Biochemist: An arginine stands out at this site on the isochorismatase-like domain-containing protein from Vagococcus, a positive charge beside a hydrophobic patch. The design facing it is a 91-residue minibinder.

The target is: MLQDALIVIDLQRGVHTLEAPLYGLNKVIKGVNDRIDLYREANKAIIFVQHFNETNLVKGSKPWELFSVLKNEPTDSYIDKDTANSFYNTTLLDVLKEKEINSIEFCGAQTEYCVDTAVRFAQGSGYSCYVTPGLHTTSDSELLAAEQIIAHHDNIWRNWFLNN

The starting binder is: SRLLRFKQIVDDYFAETLALFEEEEMEEFERRLGAIYEEYQRDLGAWERKFGGDLENKQGRKEFLDILNEYFVNVFELFAEFDWELEARNQ

The predicted pose of the binder on its target:
């Protein structure tokens, strides 16, 4: 089932590192690319969010770039952010209103940070929110394995935030 | 060391998937991996000229780790493409 927009969060080269690799990233990107194909064929909105900072994700640097295997196009929408909240001090709300978006599918990284923040803020702002299982990921934390973090958030979102 | 751990991860990640490649797939994979490795070696060479191999220099260490991560991601992307092609072949 397709929504009005697909928002792909922070699938950037510098988020996947030797010290903190993203769990199952090859399968996540394949699934995200499959969703991009569906949205593009249906002529629906596709929006990429990219995080930047002054350290490891400097805007314009190689680490800041989206993965080269991701199926983004120059004609897609692009949002830059420097906090976990994709809506805070960005043009995302303006883009969603301009395109008359009412329902959103989220995917990307990291599950417990930027993806979770986007889901909760969008739901609180009146959007119908959707997440396809297996299309978001994170790294191991000190306390929890990435797989546990992913499953935990899928459960919370399904029960309290998503329209699935 | 970090370098030794990186090689271990790459070697483990390759071994199981490489066993599934056909001869033509293996030749193309090796060609593209060789190109990635040559780029990595050029980056290391430039780094050595700039910093003299000094990993105690904070900026030098940061740039060295950035080069390693770039190689790590390039290899990941190459592997991902081939993994997806293997999956499609088994449709």
């Amino acid at each position: 089932m397709l929504q009005d927009a697909l928002i792909v969060i922070d699938l950037q080269r510098g988020v996947h590192t030797l010290e903190a690799p993203l769990y199952g990233l090859n399968k996540v990107i394949k699934g995200v690319n499959d969703r991009i194909d569906l949205y593009r064929e249906a002529n629906k909105a596709i929006i990429f969010v990219q995080h930047f900072n002054e350290t490891n994700l400097v805007k314009g640097s190689k680490p800041w770039e989206l993965f080269s295997v991701l199926k983004n196009e120059p004609t897609d929408s692009y949002i830059d952010k420097d906090t976990a909240n994709s809506f805070y001090n960005t043009t995302l709300l303006d883009v969603l209103k301009e395109k008359e978006i009412n329902s959103i599918e989220f995917c990307g990284a990291q599950t417990e940070y930027c993806v979770d923040t986007a889901v909760r803020f969008a739901q609180g702002s009146g959007y119908s929110c959707y997440v396809t299982p297996g299309l978001h990921t994170t790294s191991d934390s000190e306390l929890l394995a990435a797989e546990q973090i992913i499953a935990h958030h899928d459960n919370i979102w399904r029960n309290w935030f998503l329209n699935n | 060391s970090r370098l030794l751990r990186f090689k271990q991860i790459v070697d483990d990640y390759f071994a199981e998937t490489l066993a599934l490649f056909e001869e033509e797939e293996m030749e193309e994979f090796e060609r593209r991996l060789g190109a990635i490795y040559e780029e990595y070696q050029r980056d290391l060479g430039a780094w050595e000229r700039k910093f003299g191999g000094d990993l105690e220099n904070k900026q030098g260490r940061k740039e060295f780790l950035d080069i390693l991560n770039e190689y790590f991601v390039n290899v990941f992307e190459l592997f991902a493409e081939f993994d997806w092609e293997l999956e499609a072949r088994n449709q």

How do they meet?

Structural biologist: Mostly through the binder's third helix, which runs from that arginine, target R13, toward target I29 and K30. The first helix reaches target loop residues L18 and E19. Every structure and outcome here is computed, not measured. Each step makes a swap in the parent, meaning the best binder so far, and is compared with it.

Biochemist: True or false: N to T at position 69 would outperform the parent.

Structural biologist: False, it is predicted to underperform. N69, on the third helix, rests against target T17 and hydrogen-bonds to the backbone of target L18. Threonine only grazes target R13, G14, H16 and T17. Its hydroxyl probably cannot reach as far as the amide to make that bond.

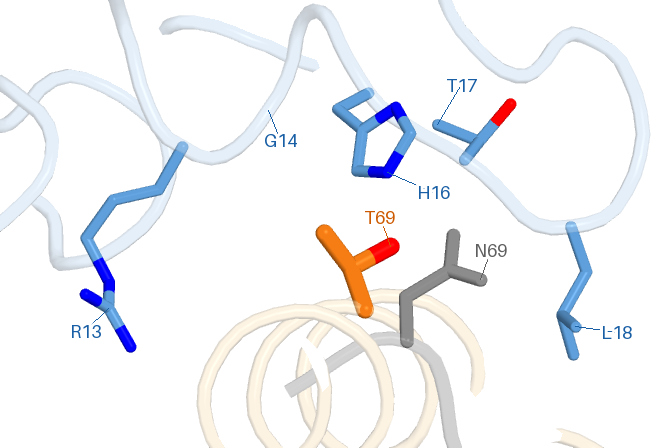
N to T at position 69, with the old side chain gray, the new one orange, and target R13, G14, H16, T17 and L18 blue. In every panel, a dashed line is a polar contact in that particular model; some don't hold up in repeat predictions, and the text doesn't count them.

Biochemist: Does V to T at position 73 weaken the interaction?

Structural biologist: Yes, the modelled interaction weakens. Both side chains sit against target R13 and F67, but elsewhere binder F6, E70 and E77 lose their packing with target L18, K62 and V69, respectively. The shapes are similar, so a polar hydroxyl may simply suit the neighbouring aromatic ring less than a methyl does.

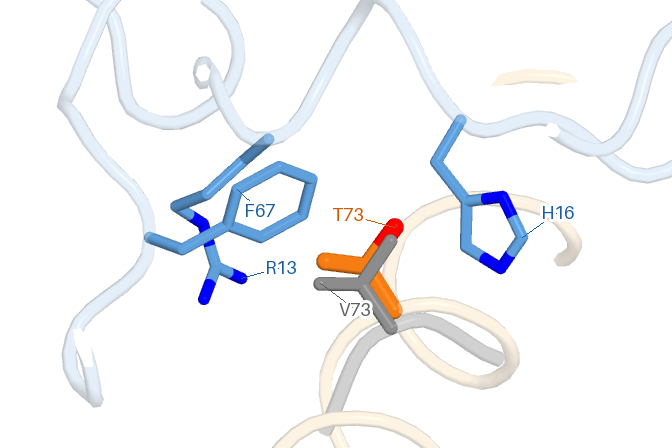
V to T at position 73, beside target R13, H16 and F67.

Biochemist: How would you characterise F to K at position 76?

Structural biologist: Severely impaired binding is predicted. F76, midway along the binding stretch of the third helix, nestles among target H16, L25, N26, I29 and F67. The lysine variant cannot be placed reliably, so its contacts are unknown. Presumably a charge is costly in this largely hydrophobic pocket.

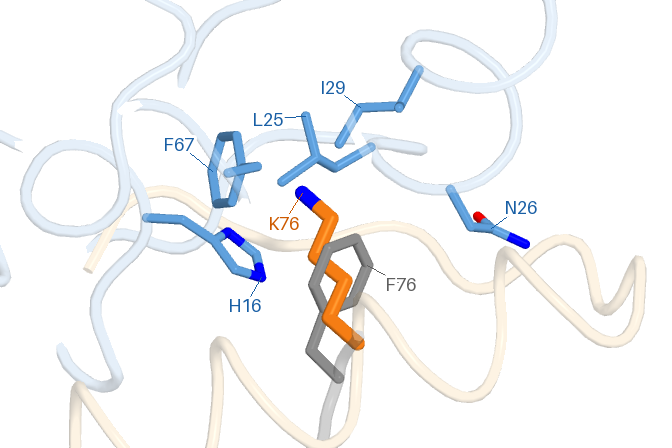
F to K at position 76, overlaid on the parent's pose, with target H16, L25, N26, I29 and F67.

Biochemist: Would R to K at position 2 be expected to raise or lower binding?

Structural biologist: Neither; predicted binding stays about level. R2, on the first helix, forms a salt bridge with target E19, which lysine hardly reaches. That bridge seems to contribute little, as is common for exposed charge pairs. The parent keeps R2.

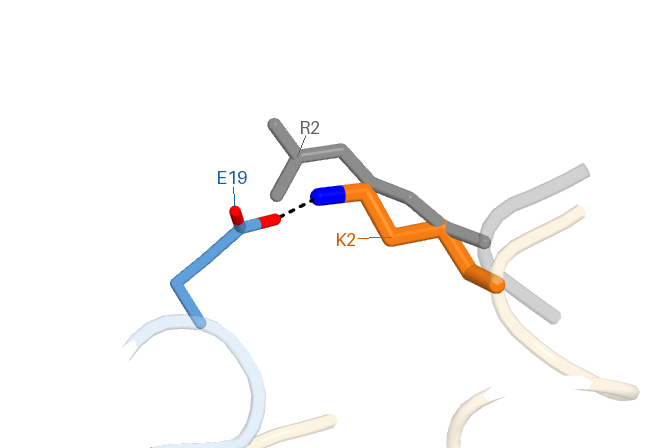
R to K at position 2, beside target E19.

Biochemist: Does A to M at position 80 leave affinity intact?

Structural biologist: Yes, computed affinity is about the same, and the swap is not kept. A80 just brushes target N26, whereas methionine extends from the third helix onto target L25, N26 and I29. Binder R5 and I9 also gain contact with target L18, but binder F76 loses target N26, I29 and F67. Methionine may be competing with that ring for space, cancelling the gains.

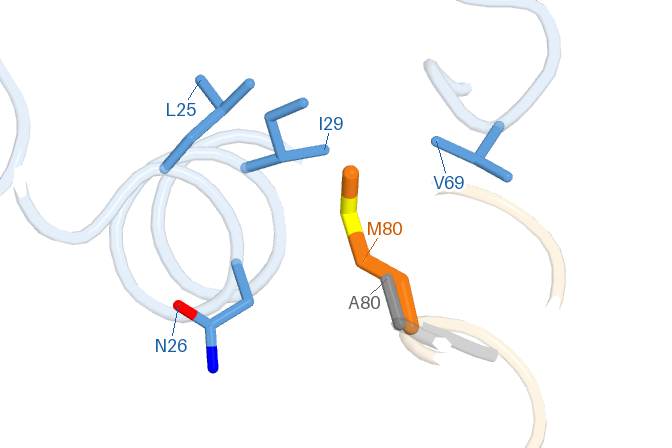
A to M at position 80, with target L25, N26, I29 and V69.

Biochemist: Frankly, is F to M at position 76 bad news?

Structural biologist: Yes, predicted binding suffers. Of the pocket that phenylalanine fills, methionine only skims target H16 and N26. Being hydrophobic is apparently not enough, as a flexible chain lacks the ring's broad, rigid face.

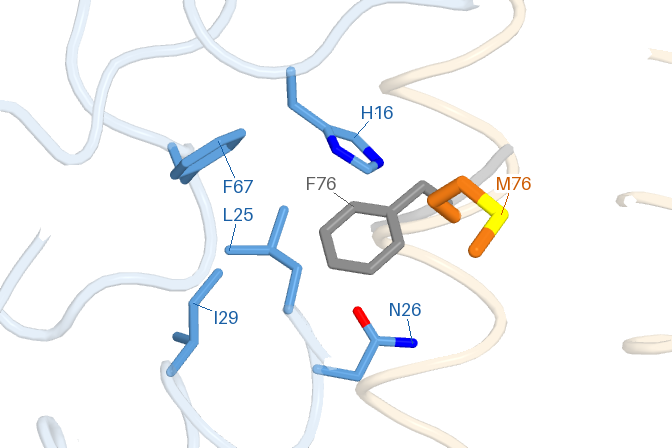
F to M at position 76, among target H16, L25, N26, I29 and F67.

Biochemist: True or false: E to R at position 77 would beat the parent.

Structural biologist: False, it is predicted to do far worse. E77, on the third helix, makes a salt bridge with target R13, hydrogen-bonds to the side chain and backbone of target S68, and lies against target V69. No dependable arrangement emerges with arginine. Reversing the charge likely turns attraction to R13 into repulsion and removes the acceptor for those bonds.

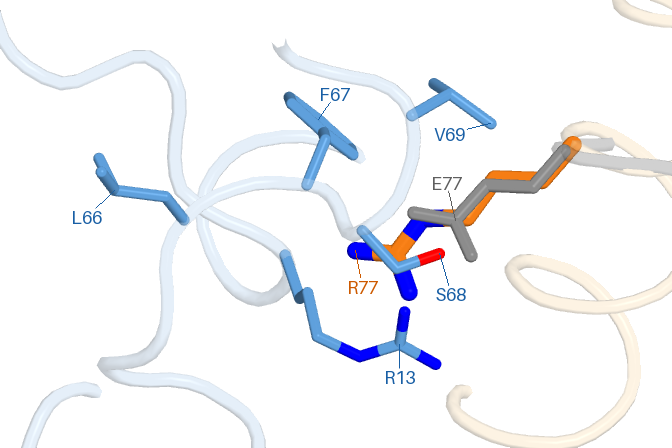
E to R at position 77, overlaid on the parent's pose, with target R13, F67, S68 and V69.

Biochemist: Does F to L at position 76 weaken the interaction?

Structural biologist: Yes, the predicted weakening is large. Leucine keeps contact with target H16 but loses L25, N26, I29 and F67. Its shorter, branched side chain seems unable to span the pocket.

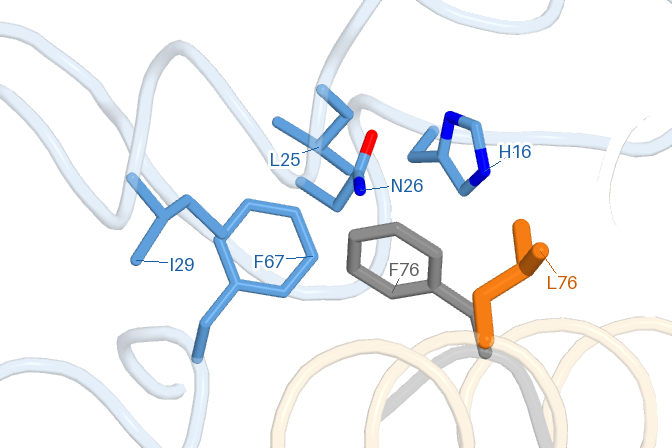
F to L at position 76, among target H16, L25, N26, I29 and F67.

Biochemist: What is the outcome of E to M at position 81?

Structural biologist: Essentially unchanged binding, as modelled. Either residue leans from the third helix onto target V69, suggesting that this contact needs some carbon chain and is indifferent to charge. E81 stays.

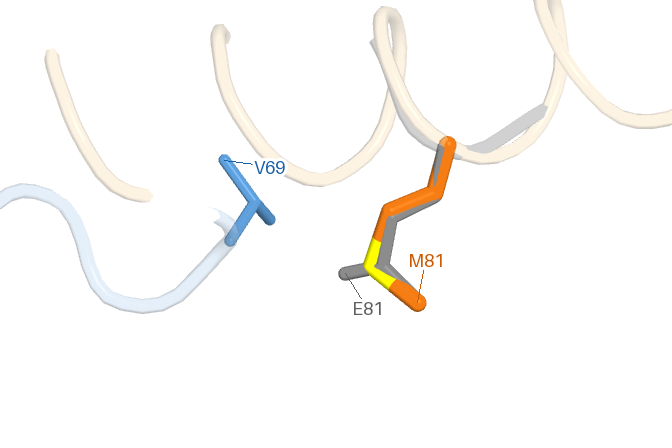
E to M at position 81, beside target V69.

Biochemist: Should L to Y at position 68 raise or lower binding?

Structural biologist: Neither, by the prediction. L68, on the third helix, has no lasting contact with the target. Tyrosine reaches target L18, but binder N69 loses its hydrogen bond to that residue's backbone. The two changes may offset each other, and the parent retains leucine.

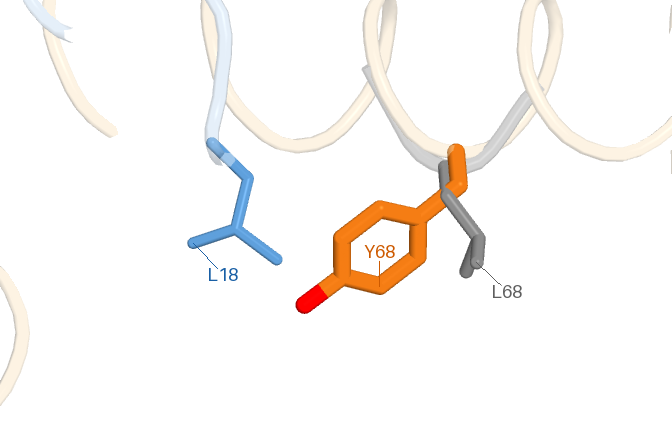
L to Y at position 68, beside target L18.

Biochemist: Does affinity survive E to D at position 77?

Structural biologist: No, predicted affinity drops sharply. Aspartate still pairs with target R13 and bonds to the side chain of target S68, but loses the S68 backbone bond and the packing against that loop. Binder A80 takes over from E81 at target V69, and binder W84 loses its bond to the backbone of target N26. Since the charge is the same, glutamate's extra reach appears to matter.

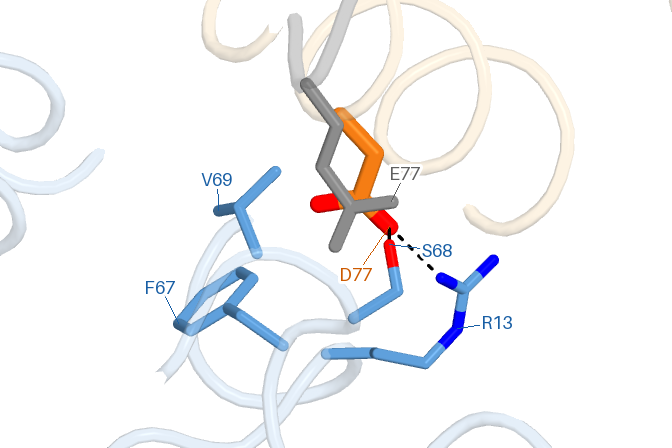
E to D at position 77, with target R13, F67, S68 and V69.

Biochemist: Is W to F at position 84 bad news for binding?

Structural biologist: No, good news: predicted binding rises, and this becomes the parent. W84, late in the third helix, lies against target I29, K30 and V69 and hydrogen-bonds to the backbone of target N26. Phenylalanine gives up that bond, keeps the packing and adds packing against N26. Binder E77 now presses against target R13, while binder A80 replaces E77 and E81 at target V69. The smaller ring may let the helix settle more comfortably.

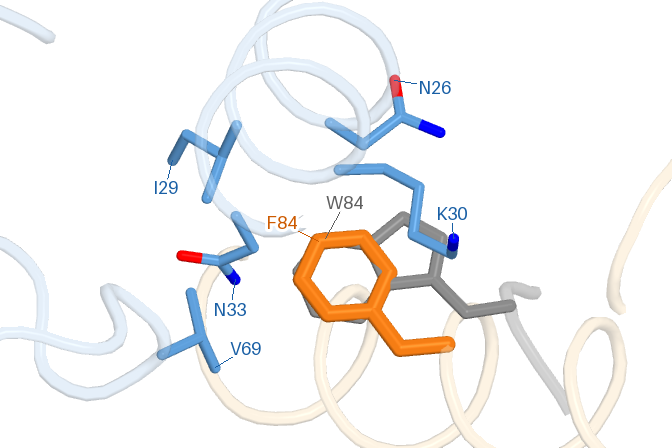
W to F at position 84, with target N26, I29, K30, N33 and V69.

Biochemist: True or false: E to G at position 25 of the binder would outperform this parent.

Structural biologist: True, it is predicted to bind better, and it is carried forward with F84. This position is in a loop, where neither residue makes steady contact with the target. Elsewhere, binder F6 gains target E19, binder V10 and N69 gain packing with target L18, and binder E70 loses its salt bridge to target R13. Glycine's flexibility might let the helices adjust, but no direct contact explains the gain.

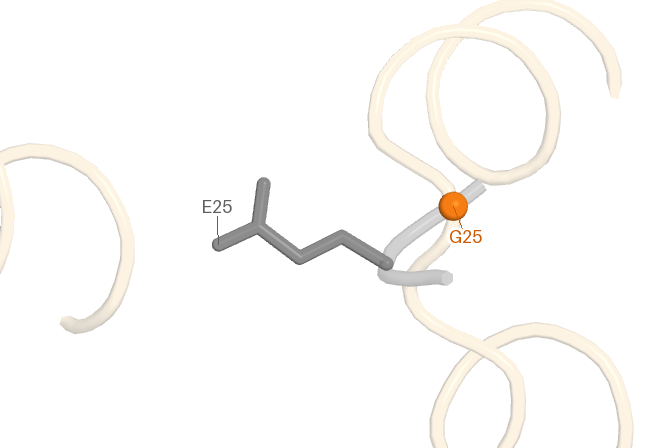
E to G at position 25 of the binder, with no target residue near enough to draw.

Biochemist: Does F to P at position 6 loosen the interaction?

Structural biologist: Yes, greatly, in the prediction. F6, on the first helix, covers target L18 and E19, while proline scarcely meets L18. Binder N69 also loses its packing there, and new contacts from binder L68 to target L18 and binder F79 to target N26 do not compensate. Proline both removes the ring and tends to disrupt helices, and either could be responsible.

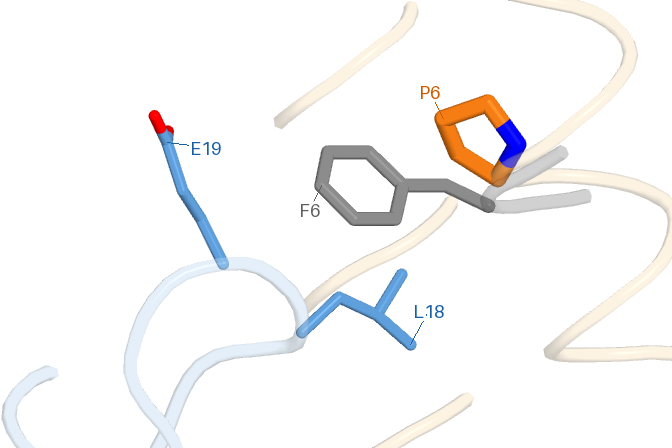
F to P at position 6, beside target L18 and E19.

Biochemist: Characterise the outcome of F to T at position 79.

Structural biologist: No real change in expected binding, so the parent stands. F79, on the third helix, only brushes target N26, and threonine makes no steady contact. This ring seems to add little to the interface.

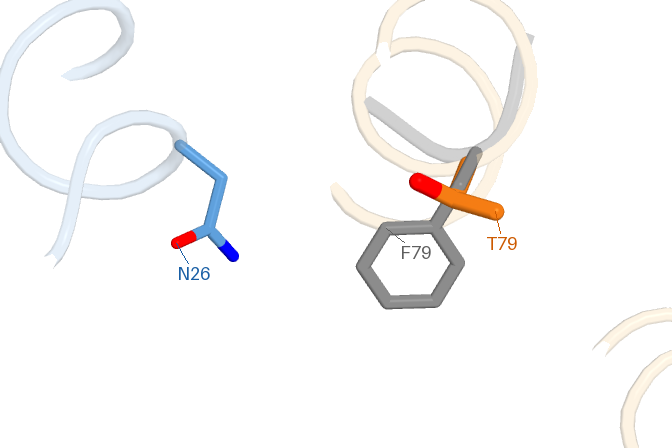
F to T at position 79, near target N26.

Biochemist: Would F to E at position 79 raise or lower binding?

Structural biologist: Lower it, the prediction says. Glutamate also loses the light touch on target N26, while binder E70 regains its bridge to target R13, so the contacts don't explain the drop. Because threonine is tolerated, I suspect the added charge, perhaps repelling binder D83 a turn away.

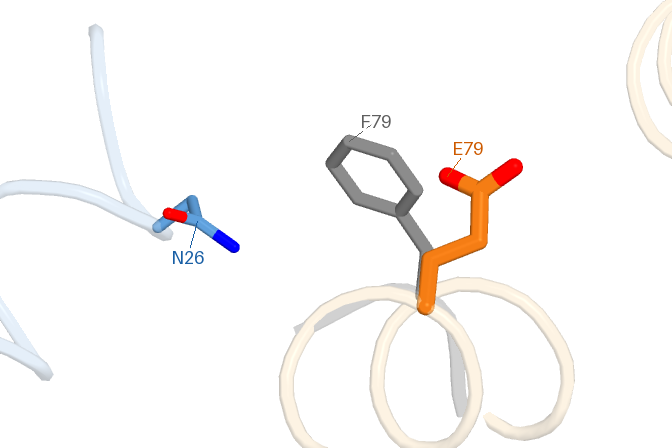
F to E at position 79, near target N26.

Biochemist: Does F to Y at position 76 leave affinity intact?

Structural biologist: No, computed affinity falls steeply. Tyrosine keeps target L25, N26 and F67 and adds a hydrogen bond to N26, but loses target H16 and I29. Binder I9 also leaves target L18. Gains elsewhere, including salt bridges from binder E70 and D83 to target R13 and K30, do not rescue it. The hydroxyl probably pushes the ring out of its snug position.

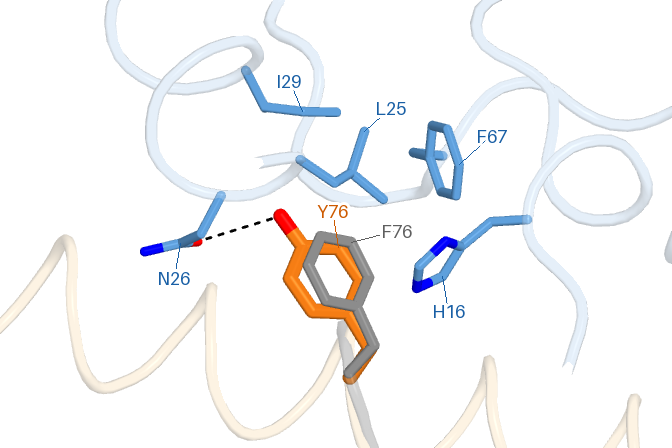
F to Y at position 76, among target H16, L25, N26, I29 and F67.

Biochemist: And is F to Y at position 84 bad news?

Structural biologist: No, the predicted effect is neutral, and F84 stays. Tyrosine gives up the packing against target I29, K30 and V69 and merely grazes target K71. Binder D83 gains a salt bridge with target K30, which may compensate, though the contacts do not fully explain the tie.

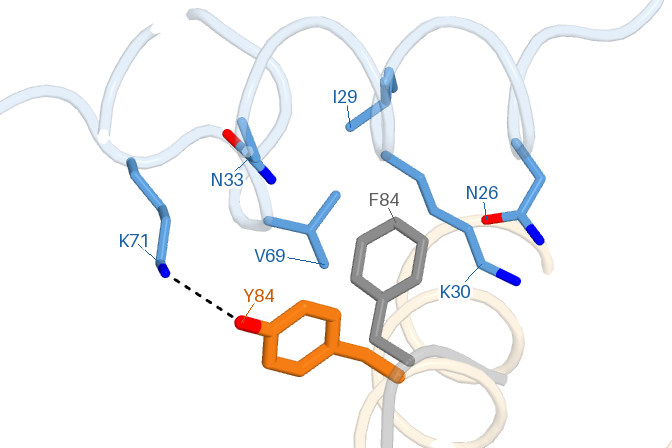
F to Y at position 84, with target I29, K30, V69 and K71.

Biochemist: Which design comes out best overall?

Structural biologist: The one combining W to F at position 84 with E to G at position 25. It is predicted to bind far better than the start, with a confidently modelled interface.

Its sequence is: SRLLRFKQIVDDYFAETLALFEEEGMEEFERRLGAIYEEYQRDLGAWERKFGGDLENKQGRKEFLDILNEYFVNVFELFAEFDFELEARNQ

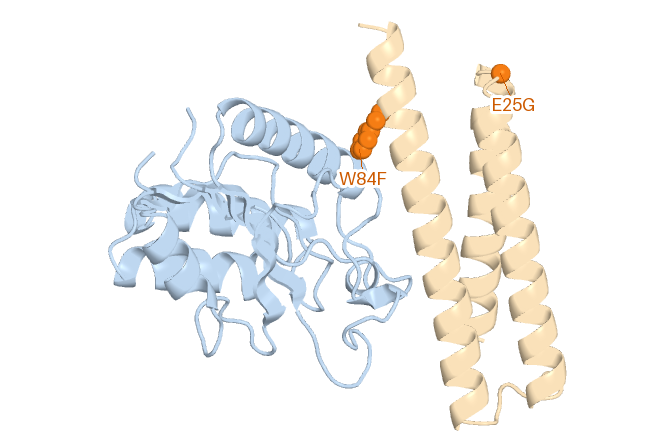
The whole final complex, with the target pale blue, the binder pale orange and the changed residues, G25 and F84, as orange spheres.

Biochemist: So what does this target want from a binder?

Structural biologist: The predictions favor a helix with two anchors. One is phenylalanine at 76, in the pocket of target H16, L25, N26, I29 and F67. The other is glutamate at 77, long enough to join target R13 to the backbone of target S68.

Around them, they favor asparagine at 69 for the backbone of target L18, nonpolar valine at 73 beside target F67, and phenylalanine over tryptophan at 84, where tyrosine also serves. Hydrophobic F6, I9 and V10 on the binder's first helix gather around target L18, and glycine in the loop at 25 appears to help indirectly. Binder positions 2, 68, 80 and 81 accept the swaps tried without benefit, as does 79 with threonine.

They argue against lysine, methionine, leucine or even tyrosine at 76, a shorter or oppositely charged residue at 77, threonine at 69 or 73, proline at 6 and glutamate at 79. At the two anchors, exact fit seems to count for more than chemical resemblance.